Residue replacements in a nanobody designed against a PqqD family protein

The target was a PqqD family protein from Myxococcia, possibly represented by a single domain.

Target sequence: MSGKQAKGGGKAKGGGKERRYRRHPDVAHRIIDGTAVIVVPATQSMHTLNEVGSFIWQSCEGKTEAEIVEAIVAEFEVDEATARADFAAFAADLIEKKMLVAQQE

Starting nanobody, numbered sequentially along the chain: QVQLQESGGGLEQPGGSLRLSCATSGVIEGITDVGWYRQAPGKQRELVATFINLRTTKYADFVEGRFTISRDNAKNTVYLQMNGLRPEDTAVYYCHAIQLSSSGAILTQYWGQGTQVTVSS

This is the structural model for those sequences.
Amino acid sequence: MSGKQAKGGGKAKGGGKERRYRRHPDVAHRIIDGTAVIVVPATQSMHTLNEVGSFIWQSCEGKTEAEIVEAIVAEFEVDEATARADFAAFAADLIEKKMLVAQQE
Amino acid sequence: QVQLQESGGGLEQPGGSLRLSCATSGVIEGITDVGWYRQAPGKQRELVATFINLRTTKYADFVEGRFTISRDNAKNTVYLQMNGLRPEDTAVYYCHAIQLSSSGAILTQYWGQGTQVTVSS
Repeated sequence: MSGKQAKGGGKAKGGGKERRYRRHPDVAHRIIDGTAVIVVPATQSMHTLNEVGSFIWQSCEGKTEAEIVEAIVAEFEVDEATARADFAAFAADLIEKKMLVAQQE
Repeated sequence: QVQLQESGGGLEQPGGSLRLSCATSGVIEGITDVGWYRQAPGKQRELVATFINLRTTKYADFVEGRFTISRDNAKNTVYLQMNGLRPEDTAVYYCHAIQLSSSGAILTQYWGQGTQVTVSS
């Protein structure tokens, strides 16, 4: 069976809550020439994200890891395993810096 | 998080000297640059002196050899020795650091609260 098993798949079935990512409400941010610049007043810090990080920042609101990884793979020349590992490290960094939150929703 | 704490500001006479200190603490892994900026009333914040990649020093032209940046790695402290002070050196002096995250995806700039340097006319 070499056919494409690509089926749209059923509907979302999050029977339980899923971990979703959102930008932290207390930061300010702007996109400048495609680059995300985020200010965290509480720590008097300003963060500039690289190209992939800026893409994630602009597209992550309300999404699960799987949705974000899928978006990364669709936009960049990277395999899924690498994108997943890179996203996990990036998200952990942003959460530690109080720039991102992850919540069961 | 990186914390920057400046000290050593004050009032001086023209021609006098001050030594500013900036202690860094917190998660300091990945700091690549650390140095000093200043901001006089009504002016933009401007570079004074910095370490680039923790080894190469860079000075603004207006320093004219009067200031020297140095560091003590054991104390995680960067110093600005200011000699030949002039009234136009009056400003708030800020410690500034640049940190690259372990993933390389995030470049973070940190600022201290600033220390006032006033040189009487």

All structures and binding outcomes were predictions from computed models, and none was measured.

The first trial made the replacement Gln109Ser in the binder's CDR3 loop, where glutamine packed against target Met46 and shared a backbone hydrogen bond with it. The change was predicted to destabilize binding relative to the parent, meaning the best design so far, and was discarded. Serine kept the backbone bond but lost the packing, which may have contributed. Binder Ser101 and Ser102 gained hydrogen bonds to target Asp93, and Ser103 gained contact with target Ala89, evidently without compensating.

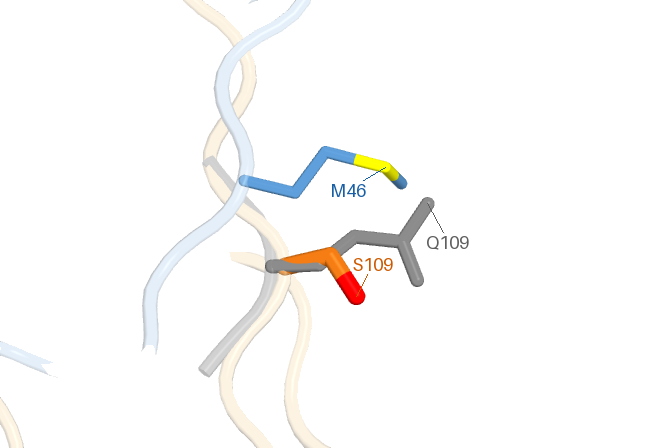
Gln109Ser beside target Met46, with the old side chain in gray, the new one in orange and target residues in blue. Each close-up shows one of several predicted models, with close polar atoms joined by dashes; some don't hold up in repeat predictions, and the text doesn't count them.

Ile106Leu altered a CDR3 residue that lay against target His47 and Leu49 on a strand and Phe90, Asp93, Leu94 and Lys97 on a helix. Modeling suggested poorer binding, and isoleucine was retained. The variant could not be placed reliably on the target. Since the two side chains are similar in size and hydrophobicity, the site probably depended on the particular shape of isoleucine.

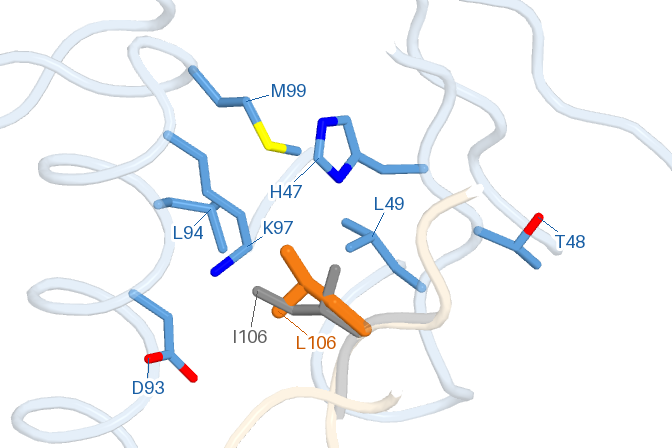
Ile106Leu among target residues including His47, Leu49, Leu94 and Lys97.

Gly104Phe added an aromatic ring at a CDR3 position that only grazed target Asn50. The variant was predicted to bind more weakly than the parent and was set aside. Its binding geometry was uncertain. Glycine permits backbone angles that other residues resist, and the loop may have needed that freedom.

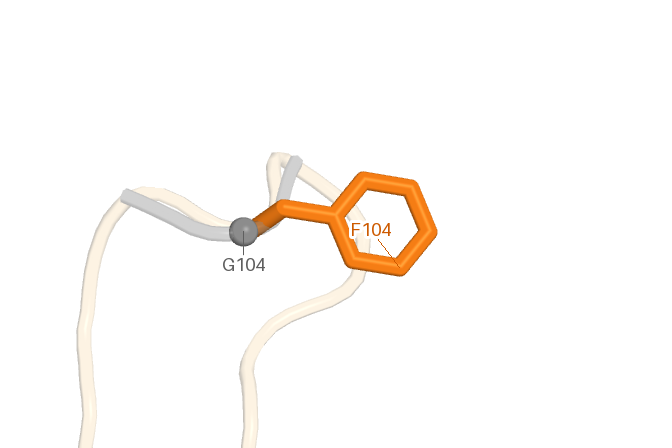
Gly104Phe, with no target residue near enough to be drawn.

The next trial combined Ala105Val + Ile106Val + Thr108Asn, all in CDR3. Ala105 shared a backbone hydrogen bond with target Asn50 and touched Phe90, Ile106 sat between the target strand and helix, and Thr108 both packed on and hydrogen-bonded to target His47. The combination was a large predicted loss for binding and was dropped. No dependable complex emerged. Shortening the side chain at 106 may have left its site underfilled, but the three effects could not be separated.

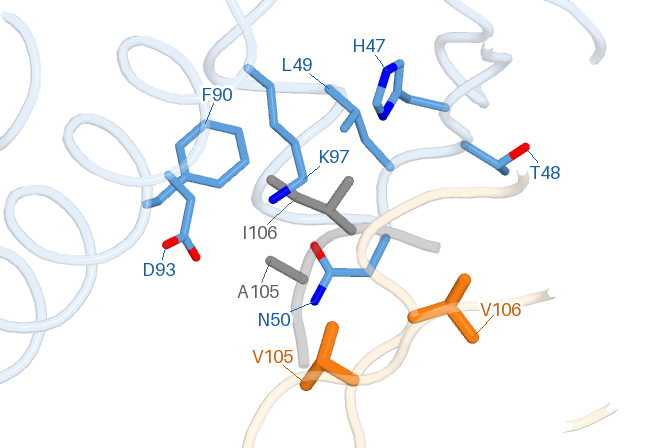
Ile106Val and Ala105Val laid onto the parent's pose, near target His47, Leu49, Asn50 and Phe90.

Ser101Tyr + Leu107Asn + Thr108Gln changed three CDR3 residues that, respectively, brushed target Asp93, paired backbones with target Thr48 and contacted target His47. The variant was expected to bind much worse, so the parent stood. Its position on the target was unresolved. Both triple variants had replaced Thr108, which cast suspicion on that change without isolating it.

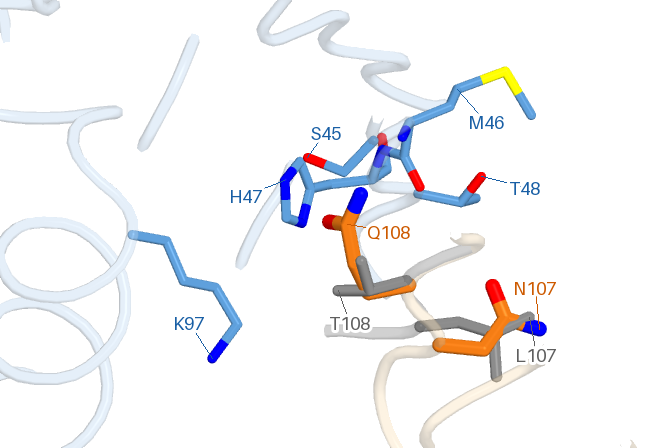
Thr108Gln and Leu107Asn laid onto the parent's pose, near target Met46, His47 and Thr48.

Ala105Leu enlarged the binder's small side chain beside target Asn50 and Phe90. The computed verdict was a large loss, and the replacement was rejected. The model offered no trustworthy arrangement of the two proteins. Leucine's branched shape may have fitted poorly here, although this result did not show that every larger residue would.

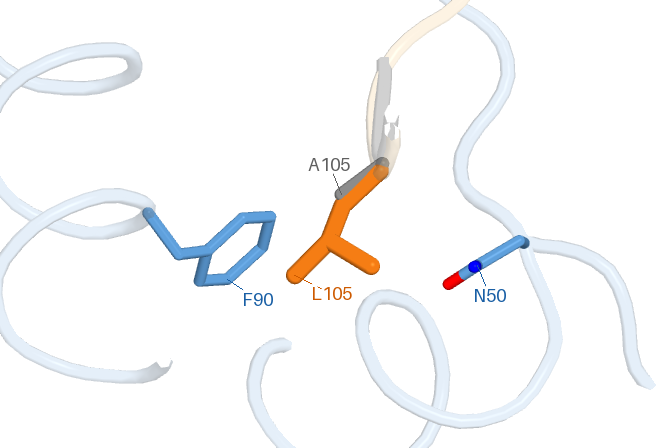
Ala105Leu beside target Asn50 and Phe90.

Leu107Val shortened a binder residue whose only steady contact was its backbone hydrogen bond with target Thr48. It was predicted to be neutral for binding, and the parent was kept. Valine preserved the bond. This was consistent with strand-like pairing, which uses main-chain atoms and can accommodate different side chains.

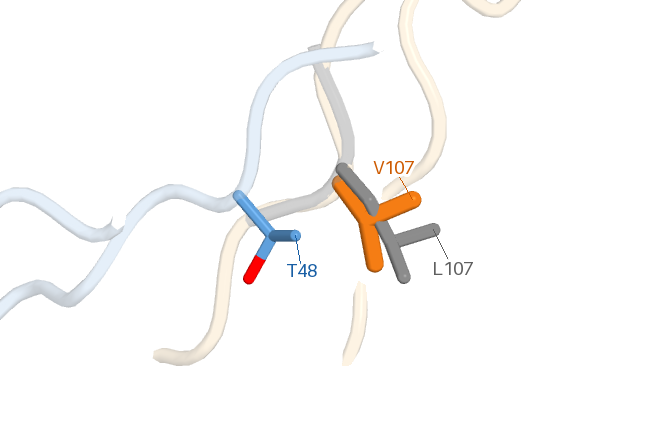
Leu107Val beside target Thr48.

Leu107Phe placed an aromatic ring at the same position, where leucine's backbone paired with target Thr48. Modeling pointed to better binding, and the variant became the parent. The Thr48 bond persisted, with no steady packing by the ring. Binder Ser101 and Ser102 gained hydrogen bonds to target Asp93 and Ser103 reached target Ala89, while binder Gln1 and Tyr110 lost contact with target Thr43 and Ser45, respectively. Phenylalanine may have helped seat the loop against the helix. However, the same serine contacts had appeared with Gln109Ser, so they were not a sufficient explanation.

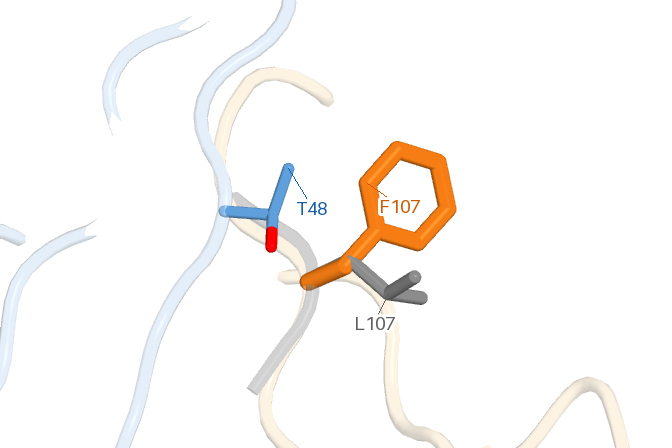
Leu107Phe beside target Thr48.

Ser103Phe replaced a CDR3 serine that packed against target Ala89 and Phe90 and hydrogen-bonded to Asp93 through both its backbone and its side chain. Compared with the new parent, the variant was predicted to bind more weakly, and it was not kept. Phenylalanine made no lasting target contact. Binder Gly104 also lost a backbone hydrogen bond to target Asn50, and Ile106 lost contact with target His47, although binder Gln1 gained contacts with target Thr43 and Glu96, and Phe107 with Thr48. A small hydroxyl-bearing residue apparently suited the acidic helix surface better than a bulky ring.

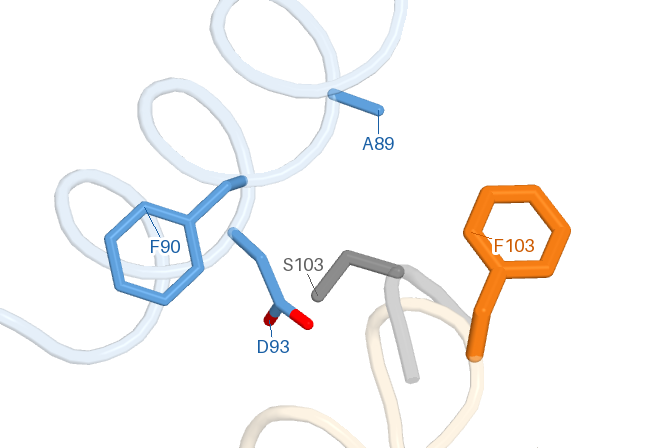
Ser103Phe beside target Ala89, Phe90 and Asp93.

Ala105His returned to the binder alanine that bonded through its backbone to target Asn50 and touched Phe90. This replacement was a predicted gain for binding and was carried forward. Histidine kept the backbone bond, added hydrogen bonds to target Asn50 and Asp86, and packed against Asn50, Val52, Asp86 and Phe90. Its flat, polar ring seemed to suit this mixed polar and hydrophobic patch. Size alone was thus an unlikely explanation for the leucine result, although leucine had been tested in an earlier parent.

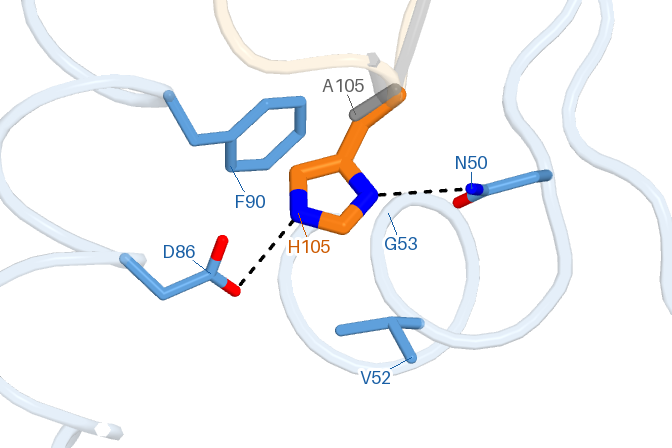
Ala105His among target Asn50, Val52, Gly53, Asp86 and Phe90.

Ser102Gly removed a CDR3 side chain at a position that hydrogen-bonded to target Asp93. The variant was expected to bind about equally well, and serine remained. Glycine made only marginal contact with Asp93. The lost bond appeared dispensable, perhaps because binder Ser101 and Ser103 could satisfy the same carboxylate.

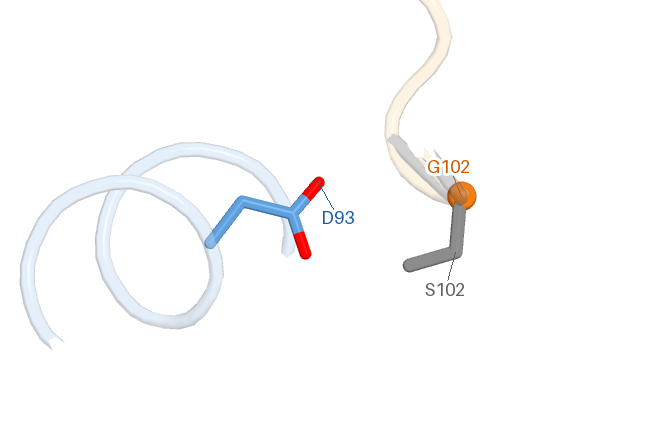
Ser102Gly beside target Asp93.

Asn53Asp introduced a negative charge in the binder's CDR2, at a residue with no consistent target contact. The computed verdict was neutral, leaving the parent unchanged. Aspartate also stayed clear of the target, which probably explained the lack of effect.

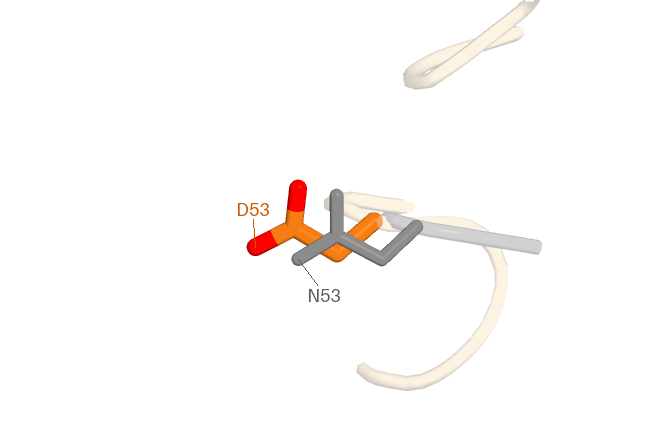
Asn53Asp in the binder, with no target residue near enough to be drawn.

Ser102Leu + Ser103Ile + Phe107Tyr changed two binder serines that hydrogen-bonded to target Asp93, along with the residue paired with target Thr48. The set was predicted to be strongly destabilizing for binding and was discarded. Tyr107 kept the backbone bond and Ile103 still packed against target Ala89 and Phe90, but Leu102 made no steady contact. Binder Ser101 also disengaged from Asp93, so all three serine positions lost their bonds to it. Leaving this carboxylate without partners beside hydrophobic side chains was a plausible cause, though no single replacement could be blamed.

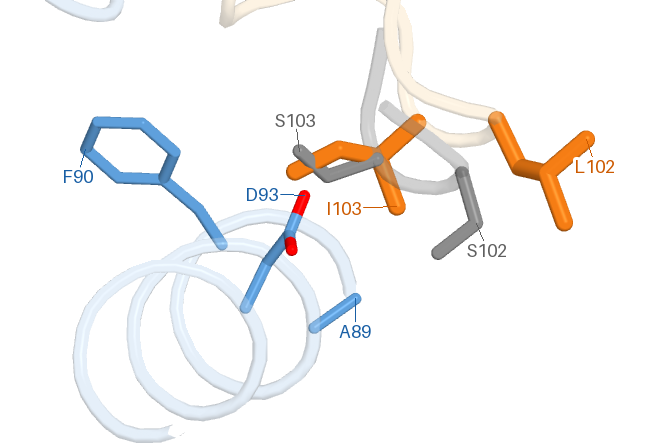
Ser103Ile and Ser102Leu near target Ala89, Phe90 and Asp93.

Asn53Asp + Gln109Asp + Tyr110Gln combined one CDR2 and two CDR3 replacements. In this parent, Gln109 made only its backbone hydrogen bond with target Met46, while binder Asn53 and Tyr110 had no stable target contacts. Modeling suggested better binding, and all three replacements entered the parent. Asp109 retained the backbone bond and the other two positions remained unengaged, so the contacts did not explain the gain. Asn53Asp had been neutral alone, which pointed toward the CDR3 pair or a combined effect.

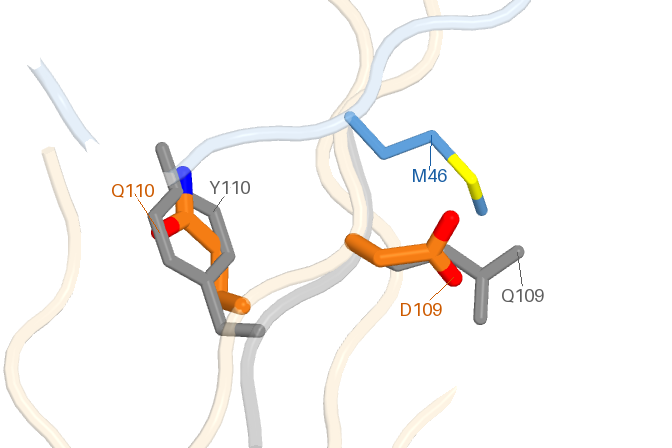
Gln109Asp and Tyr110Gln near target Met46.

Gly104Leu added a side chain to the binder glycine, whose backbone now hydrogen-bonded to target Asn50. The variant was predicted to bind far more weakly than the parent and was rejected. No reliable bound structure was obtained. Together with Gly104Phe, this suggested that the position needed glycine's flexibility or lacked room for bulk, although small replacements were not tested.

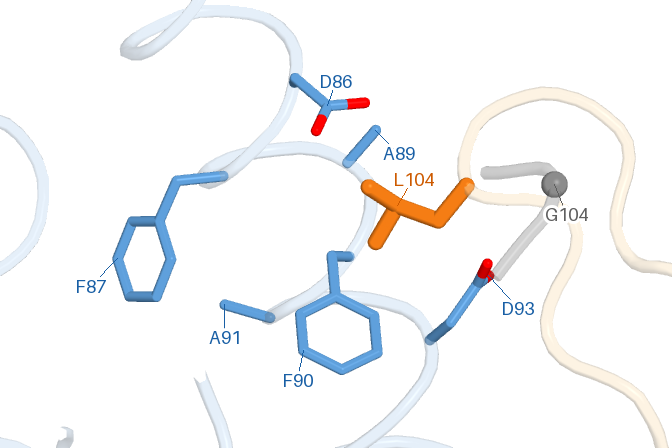
Gly104Leu laid onto the parent's pose, near target Asp86, Ala89, Phe90 and Asp93.

Phe107Thr put a small polar residue at the binder position paired with target Thr48. It was a large predicted loss for binding, and phenylalanine stayed. The nanobody adopted a different pose, in which Thr107 hydrogen-bonded to and packed against target Asn50 instead. Similarly sized valine had preserved the Thr48 pairing in an earlier parent, so hydrophobic character may have helped keep the loop in register, even without steady side-chain contact.

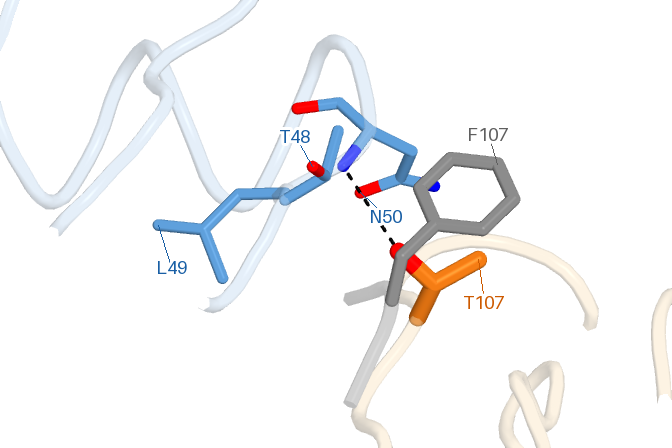
Phe107Thr near target Thr48, Leu49 and Asn50, with the parent laid onto the variant's pose.

His105Met exchanged the binder ring that hydrogen-bonded to target Asn50 and Asp86 and also packed against Val52 and Phe90. The variant was expected to bind about as well as the parent, and histidine was retained. Methionine lost the side-chain hydrogen bonds but kept the backbone bond and all the packing, and also reached target Gly53. Filling this patch with a compatible shape therefore seemed to matter more than polar bonding. A flexible, unbranched chain or a flat ring apparently fitted where leucine had not.

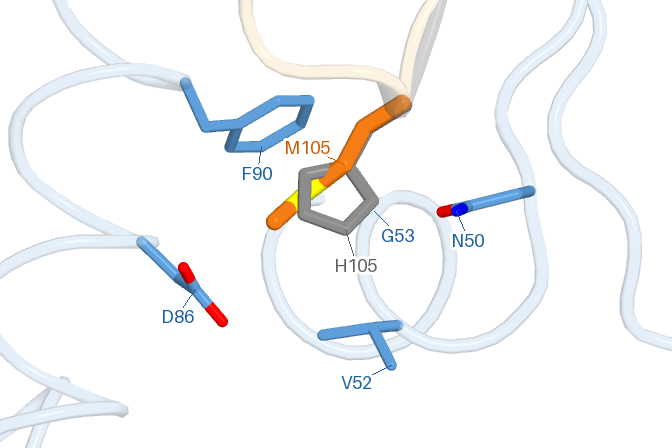
His105Met among target Asn50, Val52, Gly53, Asp86 and Phe90.

Ile106Thr altered the binder side chain lodged among target His47, Leu49, Phe90, Asp93, Leu94 and Lys97. The computed verdict was a large loss, and the variant was dropped. Its placement on the target could not be established. Threonine branches at the same carbon as isoleucine but is shorter and polar, so it probably filled this largely hydrophobic site poorly.

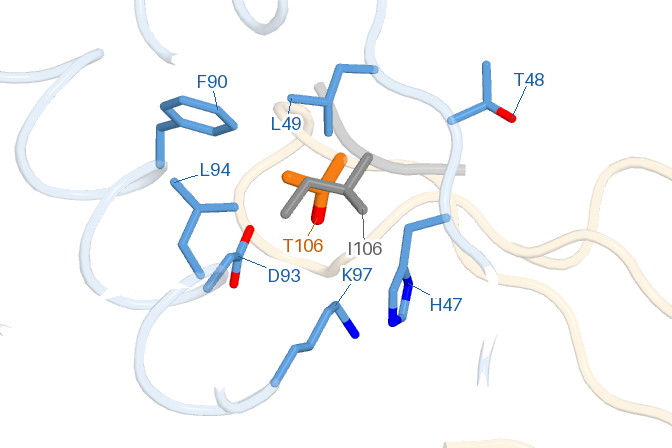
Ile106Thr laid onto the parent's pose, among target residues including His47, Leu49, Phe90 and Leu94.

Thr108Gly removed the side chain from a binder residue that packed against and hydrogen-bonded to target His47. The change was predicted to destabilize binding severely and was not adopted. The modeled complex was again unreliable. Glycine probably gave up both the side-chain contact and threonine's preference for an extended backbone, loosening the segment that paired with the target strand.

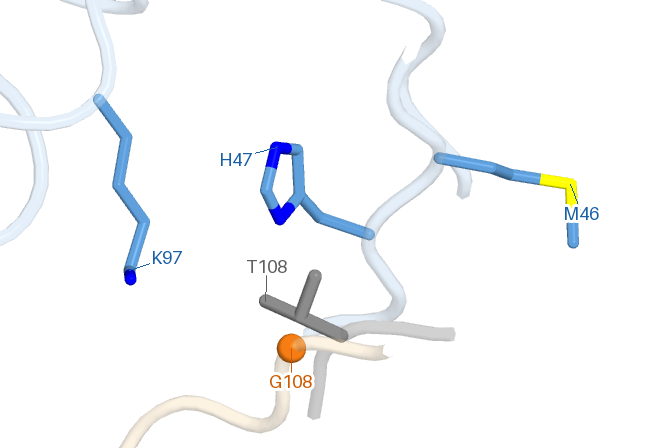
Thr108Gly laid onto the parent's pose, near target Met46, His47 and Lys97.

The best design overall carried Asn53Asp + Ala105His + Leu107Phe + Gln109Asp + Tyr110Gln. It was predicted to bind far better than the starting nanobody, through a confidently modeled interface formed by CDR3 residues 101 to 109.

Final sequence: QVQLQESGGGLEQPGGSLRLSCATSGVIEGITDVGWYRQAPGKQRELVATFIDLRTTKYADFVEGRFTISRDNAKNTVYLQMNGLRPEDTAVYYCHAIQLSSSGHIFTDQWGQGTQVTVSS

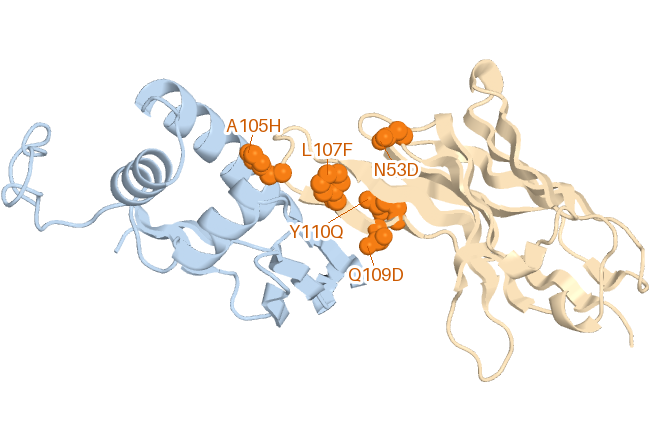
The whole final complex, with the target in pale blue, the binder in pale orange and side chains that differ from the start as orange spheres.

Overall, the predictions favored a CDR3 that ran along the target's strand and adjoining loop, with backbone hydrogen bonds from binder positions 109, 107 and 105 to target Met46, Thr48 and Asn50. They favored isoleucine at 106, between that strand and the helix bearing Phe90 and Leu94, and threonine at 108 against target His47. Position 105 did best with histidine or methionine covering the patch around target Val52, Asp86 and Phe90. Position 107 preferred a hydrophobic residue, with phenylalanine the best of those tested singly. Glycine was preferred at 104, with small hydrogen-bonding residues at 101 to 103 facing target Asp93, although Ser102 could be spared. Aspartates at binder positions 53 and 109 and glutamine at 110 were favored only as a set.

The predictions argued against leucine or threonine at 106, bulky residues at 104, leucine at 105, threonine at 107, glycine at 108 and serine at 109. They also disfavored large hydrophobic side chains in place of the serines that engaged target Asp93.